Scientist: The target is a CDGSH iron-sulfur domain-containing protein: MTDEVIIQYRKNGPYIVKGPAKLVDYEGNEYPITGTVALCRCGGSGNKPFCDGTHRRNGFQAEETLAGRTSQTRPTT

The starting antibody Fv, numbered sequentially along each chain, is: VH: QVQLQESGPGLVKPSETLSLTCTVSGFSVSSDAHHWVRQAPGKGLEWLGVITPKGGTEYNTPFTSRLTISVDTSKNQFSLKLSSVTAADTAVYYCARLDKEGDVHWGQGTLVTVSS VL: EIVLTQSPDFQSVTPKEKVTITCRASQSVINVLHWYQQKPDQSPKLLIKHASTLESGIPSRFSGSGSGTDFTLTINSLEAEDAATYYCQQDYIDPITFGQGTKLEIK

Computed backbone of the complex, before any changes:
């Protein structure tokens, strides 16, 4: 089987990374990932880049789905 | 002082809807996340779901088709409805409030028995 | 879902002893693991948040440690009032899950 990486964003929650992936910081240091990783989307985690549950507490809301999106997302300006 | 109080019928017939209300005192129901957790007699804790300050809900997977959590800001309450109950839904039901500091405030719990 | 497995399920302990309870996660939860105490016929009470942060008002004889998959709750010099069931809980990856519990009795 392929080792597909799936990035799923949760309703009102973190990005969930499933599958074999590398996490590197801006200096190129790797974090050894085992299993599924939850990455902060709300910006409020006290342990960035990882989710720590803060999105449940700070009222983060992001409920958009990809349904109905098109390749044209830019305004005509 | 006591901040959360569960209320509702202690006995529900099979196939009916279990309905509970948690009244929040001293704080706005819309300011924090609110959870429902249950505990079957002699068993461990089971998380049911949450409603967030902005009204988003999440439910534990076995309950997604049967569970509704809602909020009534005018009464400072949040509620649980669990449809199509069976004897397996007999438990003590707790409401809980997760504040912005990460502290958890629990209600006292209410036993709901599902029996004919 | 993340399964939390506690050890032991049950322990009979003598006052003043040091007690350790372990919680193993089926995959890493980083440090997003919390410990609760529940006495008979009472609501759960939060003891430790994010693996090692002691909740306000909790006696300093309680401590938590660990990260990743292996976590420990420690009670230094057990008191009679510490007889309870203890649960670990994670909220790193949905759904929120609890360990099966560890019951401590005083002998």
């Amino acid at each position: 089987m392929t080792d597909e990486v799936i990035i799923q964003y949760r309703k009102n929650g973190p990005y969930i990374v499933k599958g074999p992936a590398k996490l590197v910081d801006y200096e190129g240091n790797e974090y050894p990932i085992t299993g599924t990783v939850a990455l902060c989307r709300c910006g409020g985690s006290g342990n960035k880049p990882f989710c720590d549950g803060t999105h449940r507490r700070n009222g983060f809301q992001a409920e958009e789905t990809l349904a109905g999106r098109t390749s044209q997302t830019r305004p005509t300006t | 002082q006591v901040q959360l109080q569960e209320s509702g019928p202690g006995l529900v017939k099979p196939s009916e809807t279990l309905s509970l209300t948690c009244t929040v005192s001293g704080f706005s129901v819309s300011s924090d996340a609110h959870h429902w957790v249950r505990q079957a007699p002699g068993k461990g804790l089971e998380w049911l779901g949450v409603i967030t300050p902005k009204g988003g809900t999440e439910y534990n997977t076995p309950f997604t088709s049967r569970l509704t959590i809602s909020v009534d800001t005018s009464k400072n309450q949040f509620s649980l409805k669990l449809s199509s109950v069976t004897a397996a839904d007999t438990a003590v039901y707790y409401c809980a409030r997760l504040d912005k500091e990460g502290d958890v405030h629990w209600g006292q719990g209410t036993l709901v028995t599902v029996s004919s | 879902e993340i399964v939390l497995t506690q050890s032991p399920d049950f322990q009979s302990v003598t006052p003043k002893e040091k007690v350790t309870i372990t919680c193993r996660a089926s995959q890493s939860v980083i440090n997003v693991l919390h410990w609760y105490q529940q006495k008979p016929d009472q609501s759960p009470k939060l003891l430790i948040k994010h693996a090692s942060t002691l909740e306000s008002g909790i006696p300093s004889r309680f401590s938590g440690s660990g990260s990743g998959t292996d976590f420990t709750l420690t009670i230094n010099s057990l008191e009679a009032e510490d007889a309870a069931t203890y649960y670990c809980q994670q909220d790193y990856i949905d759904p929120i899950t609890f360990g099966q519990g560890t019951k401590l009795e005083i002998k």

Colleague: All structures and binding effects here come from computation rather than measurement.

Scientist: If you try heavy-chain Asp99 to Ala with light-chain Tyr92 to Phe, what do you anticipate for binding?

Colleague: A predicted decline, so the starting design remains the incumbent. Light-chain Tyr92 lies against target Val37, Ala38 and Cys51 and hydrogen-bonds to the Ala38 backbone, while heavy-chain Asp99 only grazes target Arg57. Losing the tyrosine hydroxyl may matter, but the variant has no reliable placement, and either mutation could be responsible.

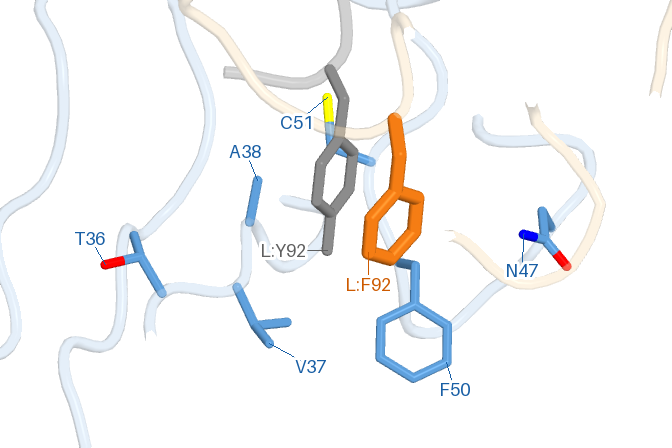
Light-chain Tyr92 to Phe, old side chain gray and new orange, with target residues including Val37, Ala38 and Cys51 in blue. Each close-up shows one of several predicted models, with close polar atoms joined by dashes; the description keeps to bonds found in a majority of the models.

Scientist: How would you categorise heavy-chain Ala33 to Leu with light-chain Tyr92 to Leu?

Colleague: Affinity-reducing in the prediction, so neither is kept. Heavy-chain Ala33 scarcely reaches target Arg56, and a leucine side chain cannot supply the tyrosine's hydrogen bond to target Ala38. Without a trustworthy pose, the new contacts are unknown.

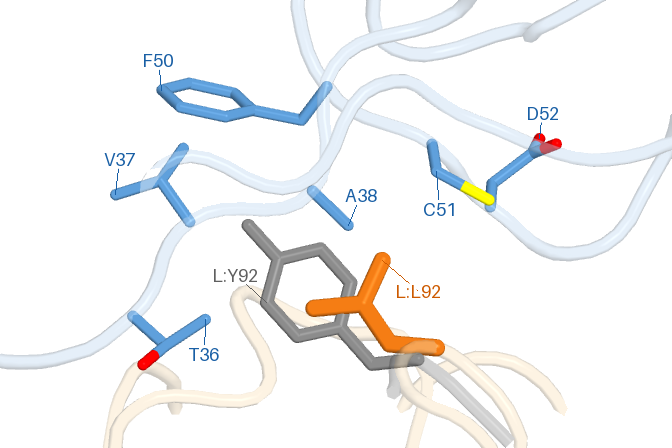
Light-chain Tyr92 to Leu, overlaid on the earlier pose, near target Val37, Ala38 and Cys51.

Scientist: True or false: heavy-chain Leu98 to Asp weakens binding.

Colleague: False, it is predicted to bind more strongly and becomes the incumbent. In CDR-H3, leucine simply rests against target Arg57. Aspartate keeps that contact and adds a salt bridge, so complementary charge probably explains the gain. Light-chain Asp91 also pairs with that arginine now, and heavy-chain Ala33 meets target Arg56, although light-chain His50 loses its hydrogen bond to target Asp52.

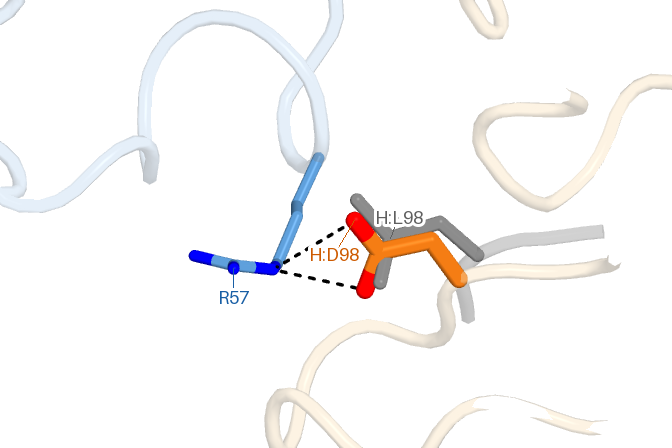
Heavy-chain Leu98 to Asp beside target Arg57.

Scientist: What do you expect from light-chain Asp94 to Tyr?

Colleague: A large decline in predicted binding, so the aspartate stays. This CDR-L3 residue forms a salt bridge with target Arg56. The variant cannot be placed confidently, but a bulky, neutral ring is presumably a poor substitute for that negative charge.

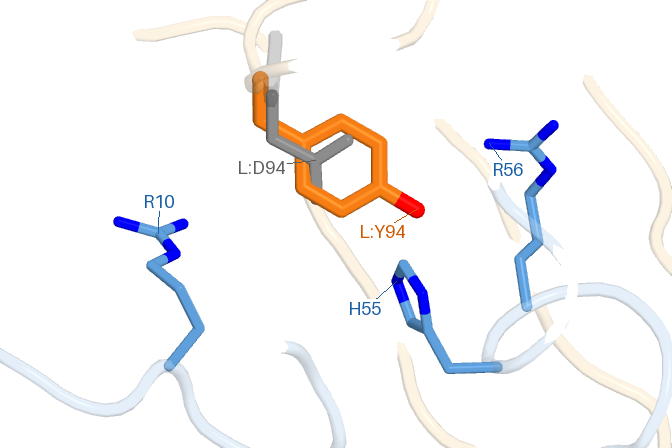
Light-chain Asp94 to Tyr near target Arg10, His55 and Arg56.

Scientist: Categorise heavy-chain Asp99 to Ile with light-chain Tyr92 to Thr.

Colleague: Affinity-reducing, as modelled, and the incumbent stands. Heavy-chain position 99 still only brushes target Arg57. Light-chain Thr92 hydrogen-bonds to the backbone of target Cys51 but gives up the tyrosine's packing and its bond to target Ala38. The smaller side chain may cover this patch too poorly, and a new salt bridge from heavy-chain Glu58 to target Arg56 does not rescue the pair.

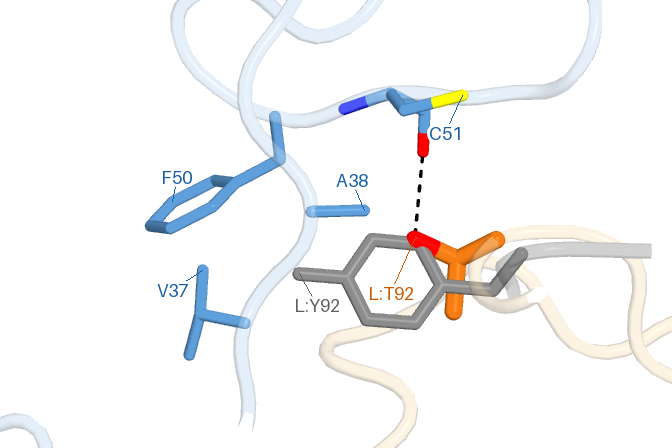
Light-chain Tyr92 to Thr near target Ala38 and Cys51.

Scientist: True or false: heavy-chain Ala33 to His with heavy-chain Asp99 to Glu makes a weaker binder.

Colleague: True, it is predicted to be far weaker, and both are dropped. The small alanine sits against target Arg56, where histidine might crowd the interface, while the aspartate hardly engages target Arg57. No dependable pose emerges to test that idea.

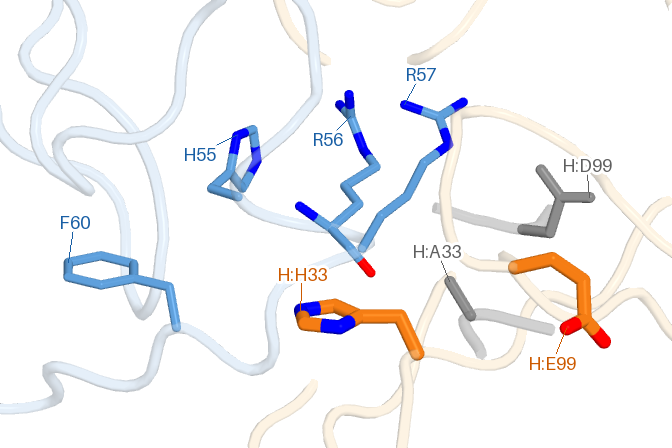
Heavy-chain Ala33 to His and Asp99 to Glu near target Arg56 and Arg57.

Scientist: What would you anticipate from heavy-chain Gly56 to Ser with light-chain Asn31 to Ser?

Colleague: A predicted improvement, and both join the incumbent. In CDR-H2, glycine only skims target Asn12 and Gln61, whereas serine hydrogen-bonds to that glutamine. The light-chain mutation gives up a hydrogen bond to target Asn47, and heavy-chain Ala33 and Pro53 lose contact with target Arg56 and Gly59, respectively. The new bond may outweigh these losses, but this step does not separate the mutations.

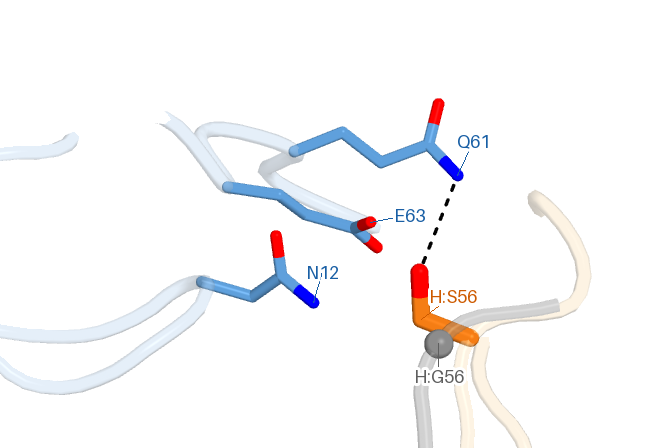
Heavy-chain Gly56 to Ser near target Asn12, Gln61 and Glu63.

Scientist: Is heavy-chain Lys54 to Arg with light-chain Ile30 to Leu affinity-enhancing, reducing or neutral?

Colleague: Affinity-reducing by prediction, so neither carries forward. Like lysine, arginine lies against target Gly59 and Gln61 and bonds to the latter through its backbone. Like isoleucine, leucine meets target Phe50. Heavy-chain Glu58 even gains a salt bridge to target Arg10, so the contacts do not explain the decline.

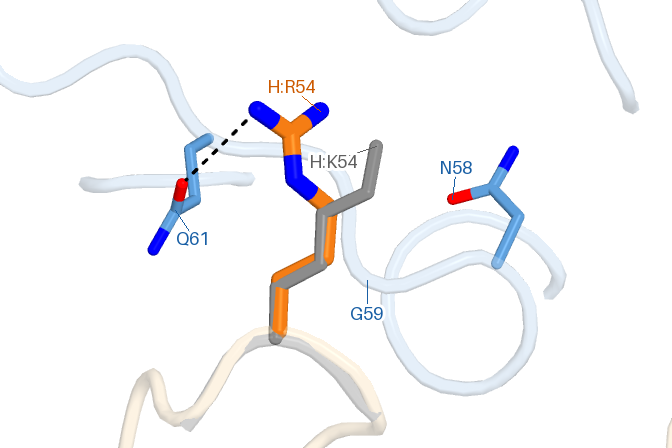
Heavy-chain Lys54 to Arg near target Asn58, Gly59 and Gln61.

Scientist: True or false: heavy-chain His35 to Gln with heavy-chain Thr52 to Val weakens binding.

Colleague: True, computed binding is much weaker, and the incumbent holds. Glutamine loses histidine's faint contact with target Arg56, and valine barely reaches that arginine where threonine nestles against it. Heavy-chain Pro53 and Lys54 also lose contacts, suggesting that the CDR-H2 fit is disturbed, although heavy-chain Ser56 gains a bond to target Asn12.

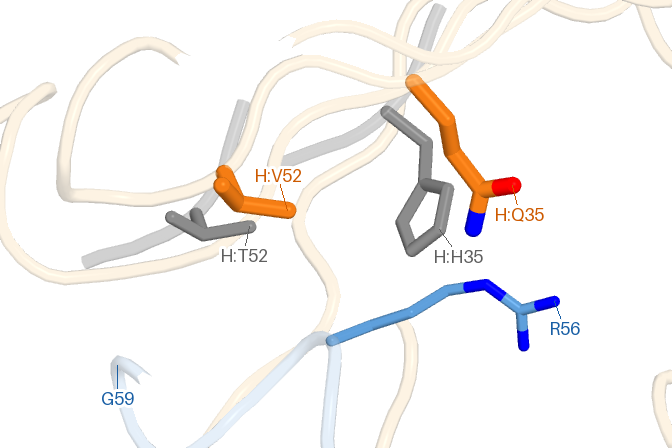
Heavy-chain Thr52 to Val and His35 to Gln near target Arg56 and Gly59.

Scientist: And if you try heavy-chain Asp98 to Leu?

Colleague: A predicted decline, so aspartate is retained. Leucine touches target Arg56 and Arg57 but cannot form the salt bridge to the latter. Hydrogen bonds appear elsewhere while CDR-H2 loses packing. This reversal supports the inference that charge matters more here than hydrophobic contact.

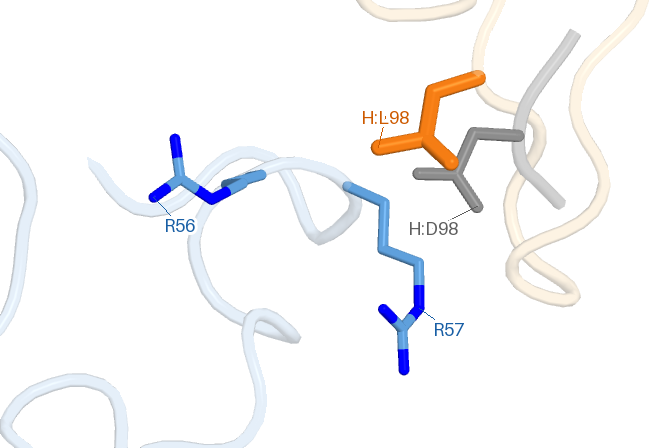
Heavy-chain Asp98 to Leu beside target Arg56 and Arg57.

Scientist: Categorise light-chain Val32 to Tyr with light-chain Ile93 to Val.

Colleague: Strongly affinity-reducing in the model, and both are discarded. In the incumbent, light-chain Val32 contacts target Asp52, and light-chain Ile93 covers target Thr36 and Ala38. Tyrosine may be too large, or valine too short, but the variant's placement is too uncertain to tell.

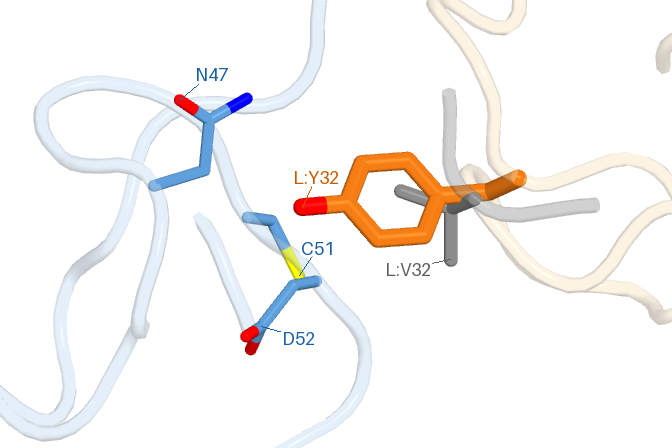
Light-chain Val32 to Tyr near target Asn47, Cys51 and Asp52.

Scientist: True or false: light-chain His50 to Trp with light-chain Ile93 to Asp gives a weaker binder.

Colleague: True, far weaker by prediction, leaving the incumbent unchanged. The histidine only grazes target Asp52, and tryptophan adds bulk there. Aspartate puts a charge where isoleucine offers a nonpolar surface to target Thr36 and Ala38. Either could hurt, and no convincing pose is found.

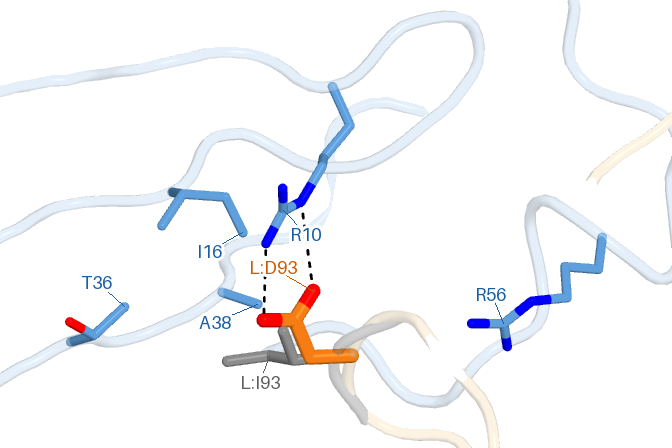
Light-chain Ile93 to Asp near target Ile16, Thr36 and Ala38.

Scientist: What do you anticipate for heavy-chain Ser56 to Gly with light-chain Ile30 to Arg?

Colleague: A large predicted decline, so neither is adopted. The serine's bond to target Gln61 and the isoleucine's contact with target Phe50 disappear, and the antibody sits differently. Glycine now makes a backbone-to-backbone hydrogen bond with target Cys51, and arginine pairs with target Glu4. These contacts apparently cannot replace the original arrangement.

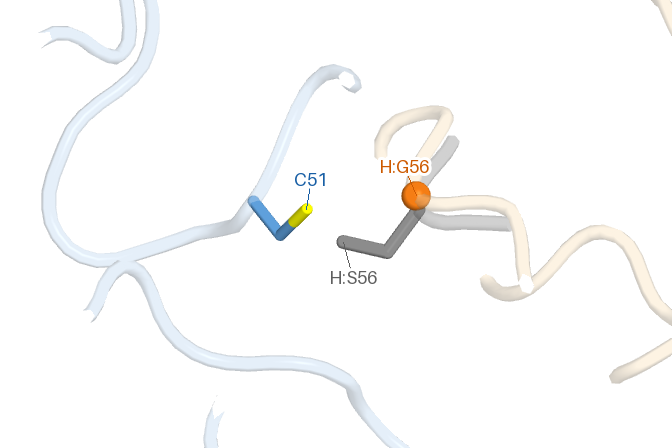
Heavy-chain Ser56 to Gly near target Cys51, with the old binder overlaid on the new pose.

Scientist: Which category fits light-chain Ile30 to Phe with light-chain Tyr92 to Leu?

Colleague: Strongly affinity-reducing, as computed, and the incumbent stays. Phenylalanine reaches target Ile33 and Val37 as well as Phe50. Leucine still touches target Ala38 and Cys51 but lacks the hydrogen bond to the Ala38 backbone, and light-chain Ile93 loses contact with that alanine. Every replacement of this tyrosine accompanies a decline, which suggests it matters, although none is tested alone.

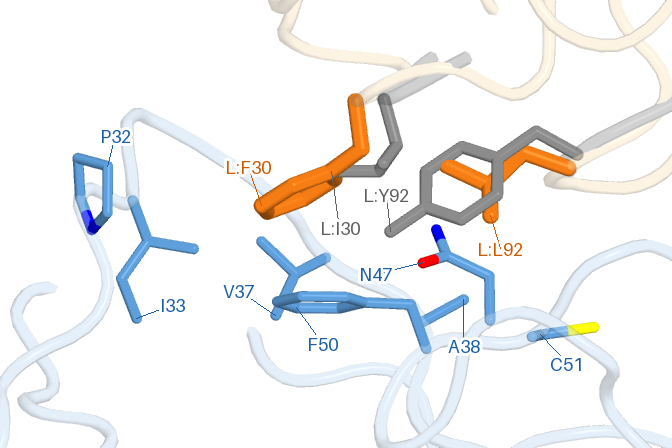
Light-chain Tyr92 to Leu and Ile30 to Phe near target Ile33, Val37, Ala38, Phe50 and Cys51.

Scientist: True or false: heavy-chain Pro53 to Asp with light-chain Ile96 to Glu weakens binding.

Colleague: True, modelled binding falls sharply, and both are rejected. Aspartate keeps proline's contact with target Arg57 and adds hydrogen bonds to the target backbone, while glutamate replaces isoleucine's packing against target Arg56 with a salt bridge. However, heavy-chain Lys54 and Ser56 lose their bonds to target Gln61, and light-chain Val32 leaves target Asp52. Those losses, or the cost of burying charges, may outweigh the gains.

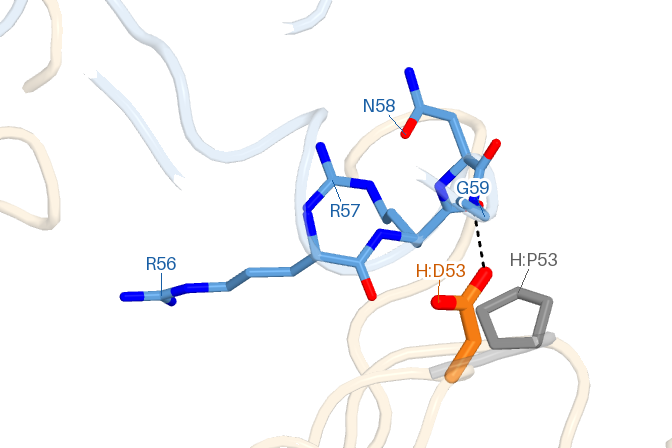
Heavy-chain Pro53 to Asp near target Arg56, Arg57, Asn58 and Gly59.

Scientist: What would you expect from light-chain Gln27 to Leu with light-chain Asp94 to Glu?

Colleague: An improvement in predicted binding, and both are kept. Leucine settles against target Thr36, which glutamine hardly reaches. Glutamate preserves the salt bridge to target Arg56, lies against that residue, and hydrogen-bonds to target His55 and, through its own backbone, target Arg10. Longer reach with the same charge may help, though either mutation could drive this step.

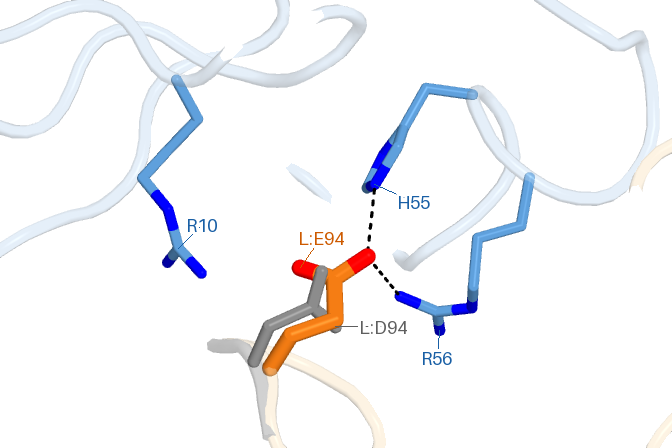
Light-chain Asp94 to Glu near target Arg10, His55 and Arg56.

Scientist: Which design is best overall?

Colleague: The one carrying heavy-chain Gly56 to Ser and Leu98 to Asp, with light-chain Gln27 to Leu, Asn31 to Ser and Asp94 to Glu. Its predicted binding is far better than the starting design's, with moderate confidence in the interface: VH: QVQLQESGPGLVKPSETLSLTCTVSGFSVSSDAHHWVRQAPGKGLEWLGVITPKGSTEYNTPFTSRLTISVDTSKNQFSLKLSSVTAADTAVYYCARDDKEGDVHWGQGTLVTVSS VL: EIVLTQSPDFQSVTPKEKVTITCRASLSVISVLHWYQQKPDQSPKLLIKHASTLESGIPSRFSGSGSGTDFTLTINSLEAEDAATYYCQQDYIEPITFGQGTKLEIK

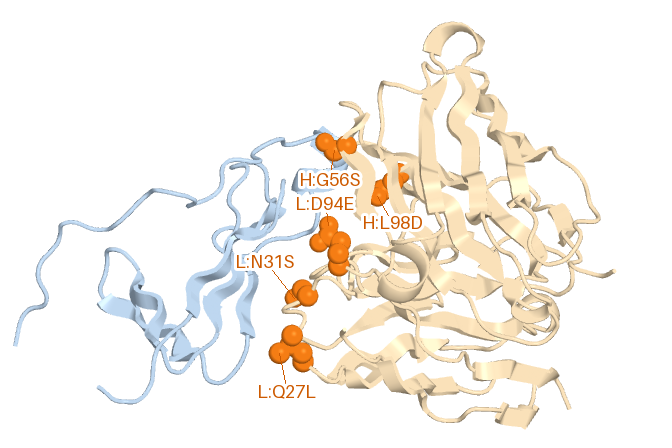
The whole final complex, target pale blue and binder pale orange, with side chains changed from the start as orange spheres.

Scientist: So what does this target want from a binder?

Colleague: The predictions favor well-placed acids facing target Arg56 and Arg57: heavy-chain Asp98 and an acid at light-chain 94 have the clearest support, and light-chain Asp91 bridges both arginines. On less direct evidence, they favor light-chain Tyr92 for packing and hydrogen bonding at target Ala38, heavy-chain Thr52 against target Arg56, and heavy-chain Lys54 and Ser56 bonding to target Gln61. Aliphatic side chains at light-chain 27, 30, 32, 93 and 96 supply the surrounding packing.

They disfavor removing the acid at heavy-chain 98 or light-chain 94, and paired mutations caution against replacing the tyrosine or putting bulk or charge into small or nonpolar contact positions. An extra salt bridge is no assurance of better predicted binding, especially when established contacts are lost.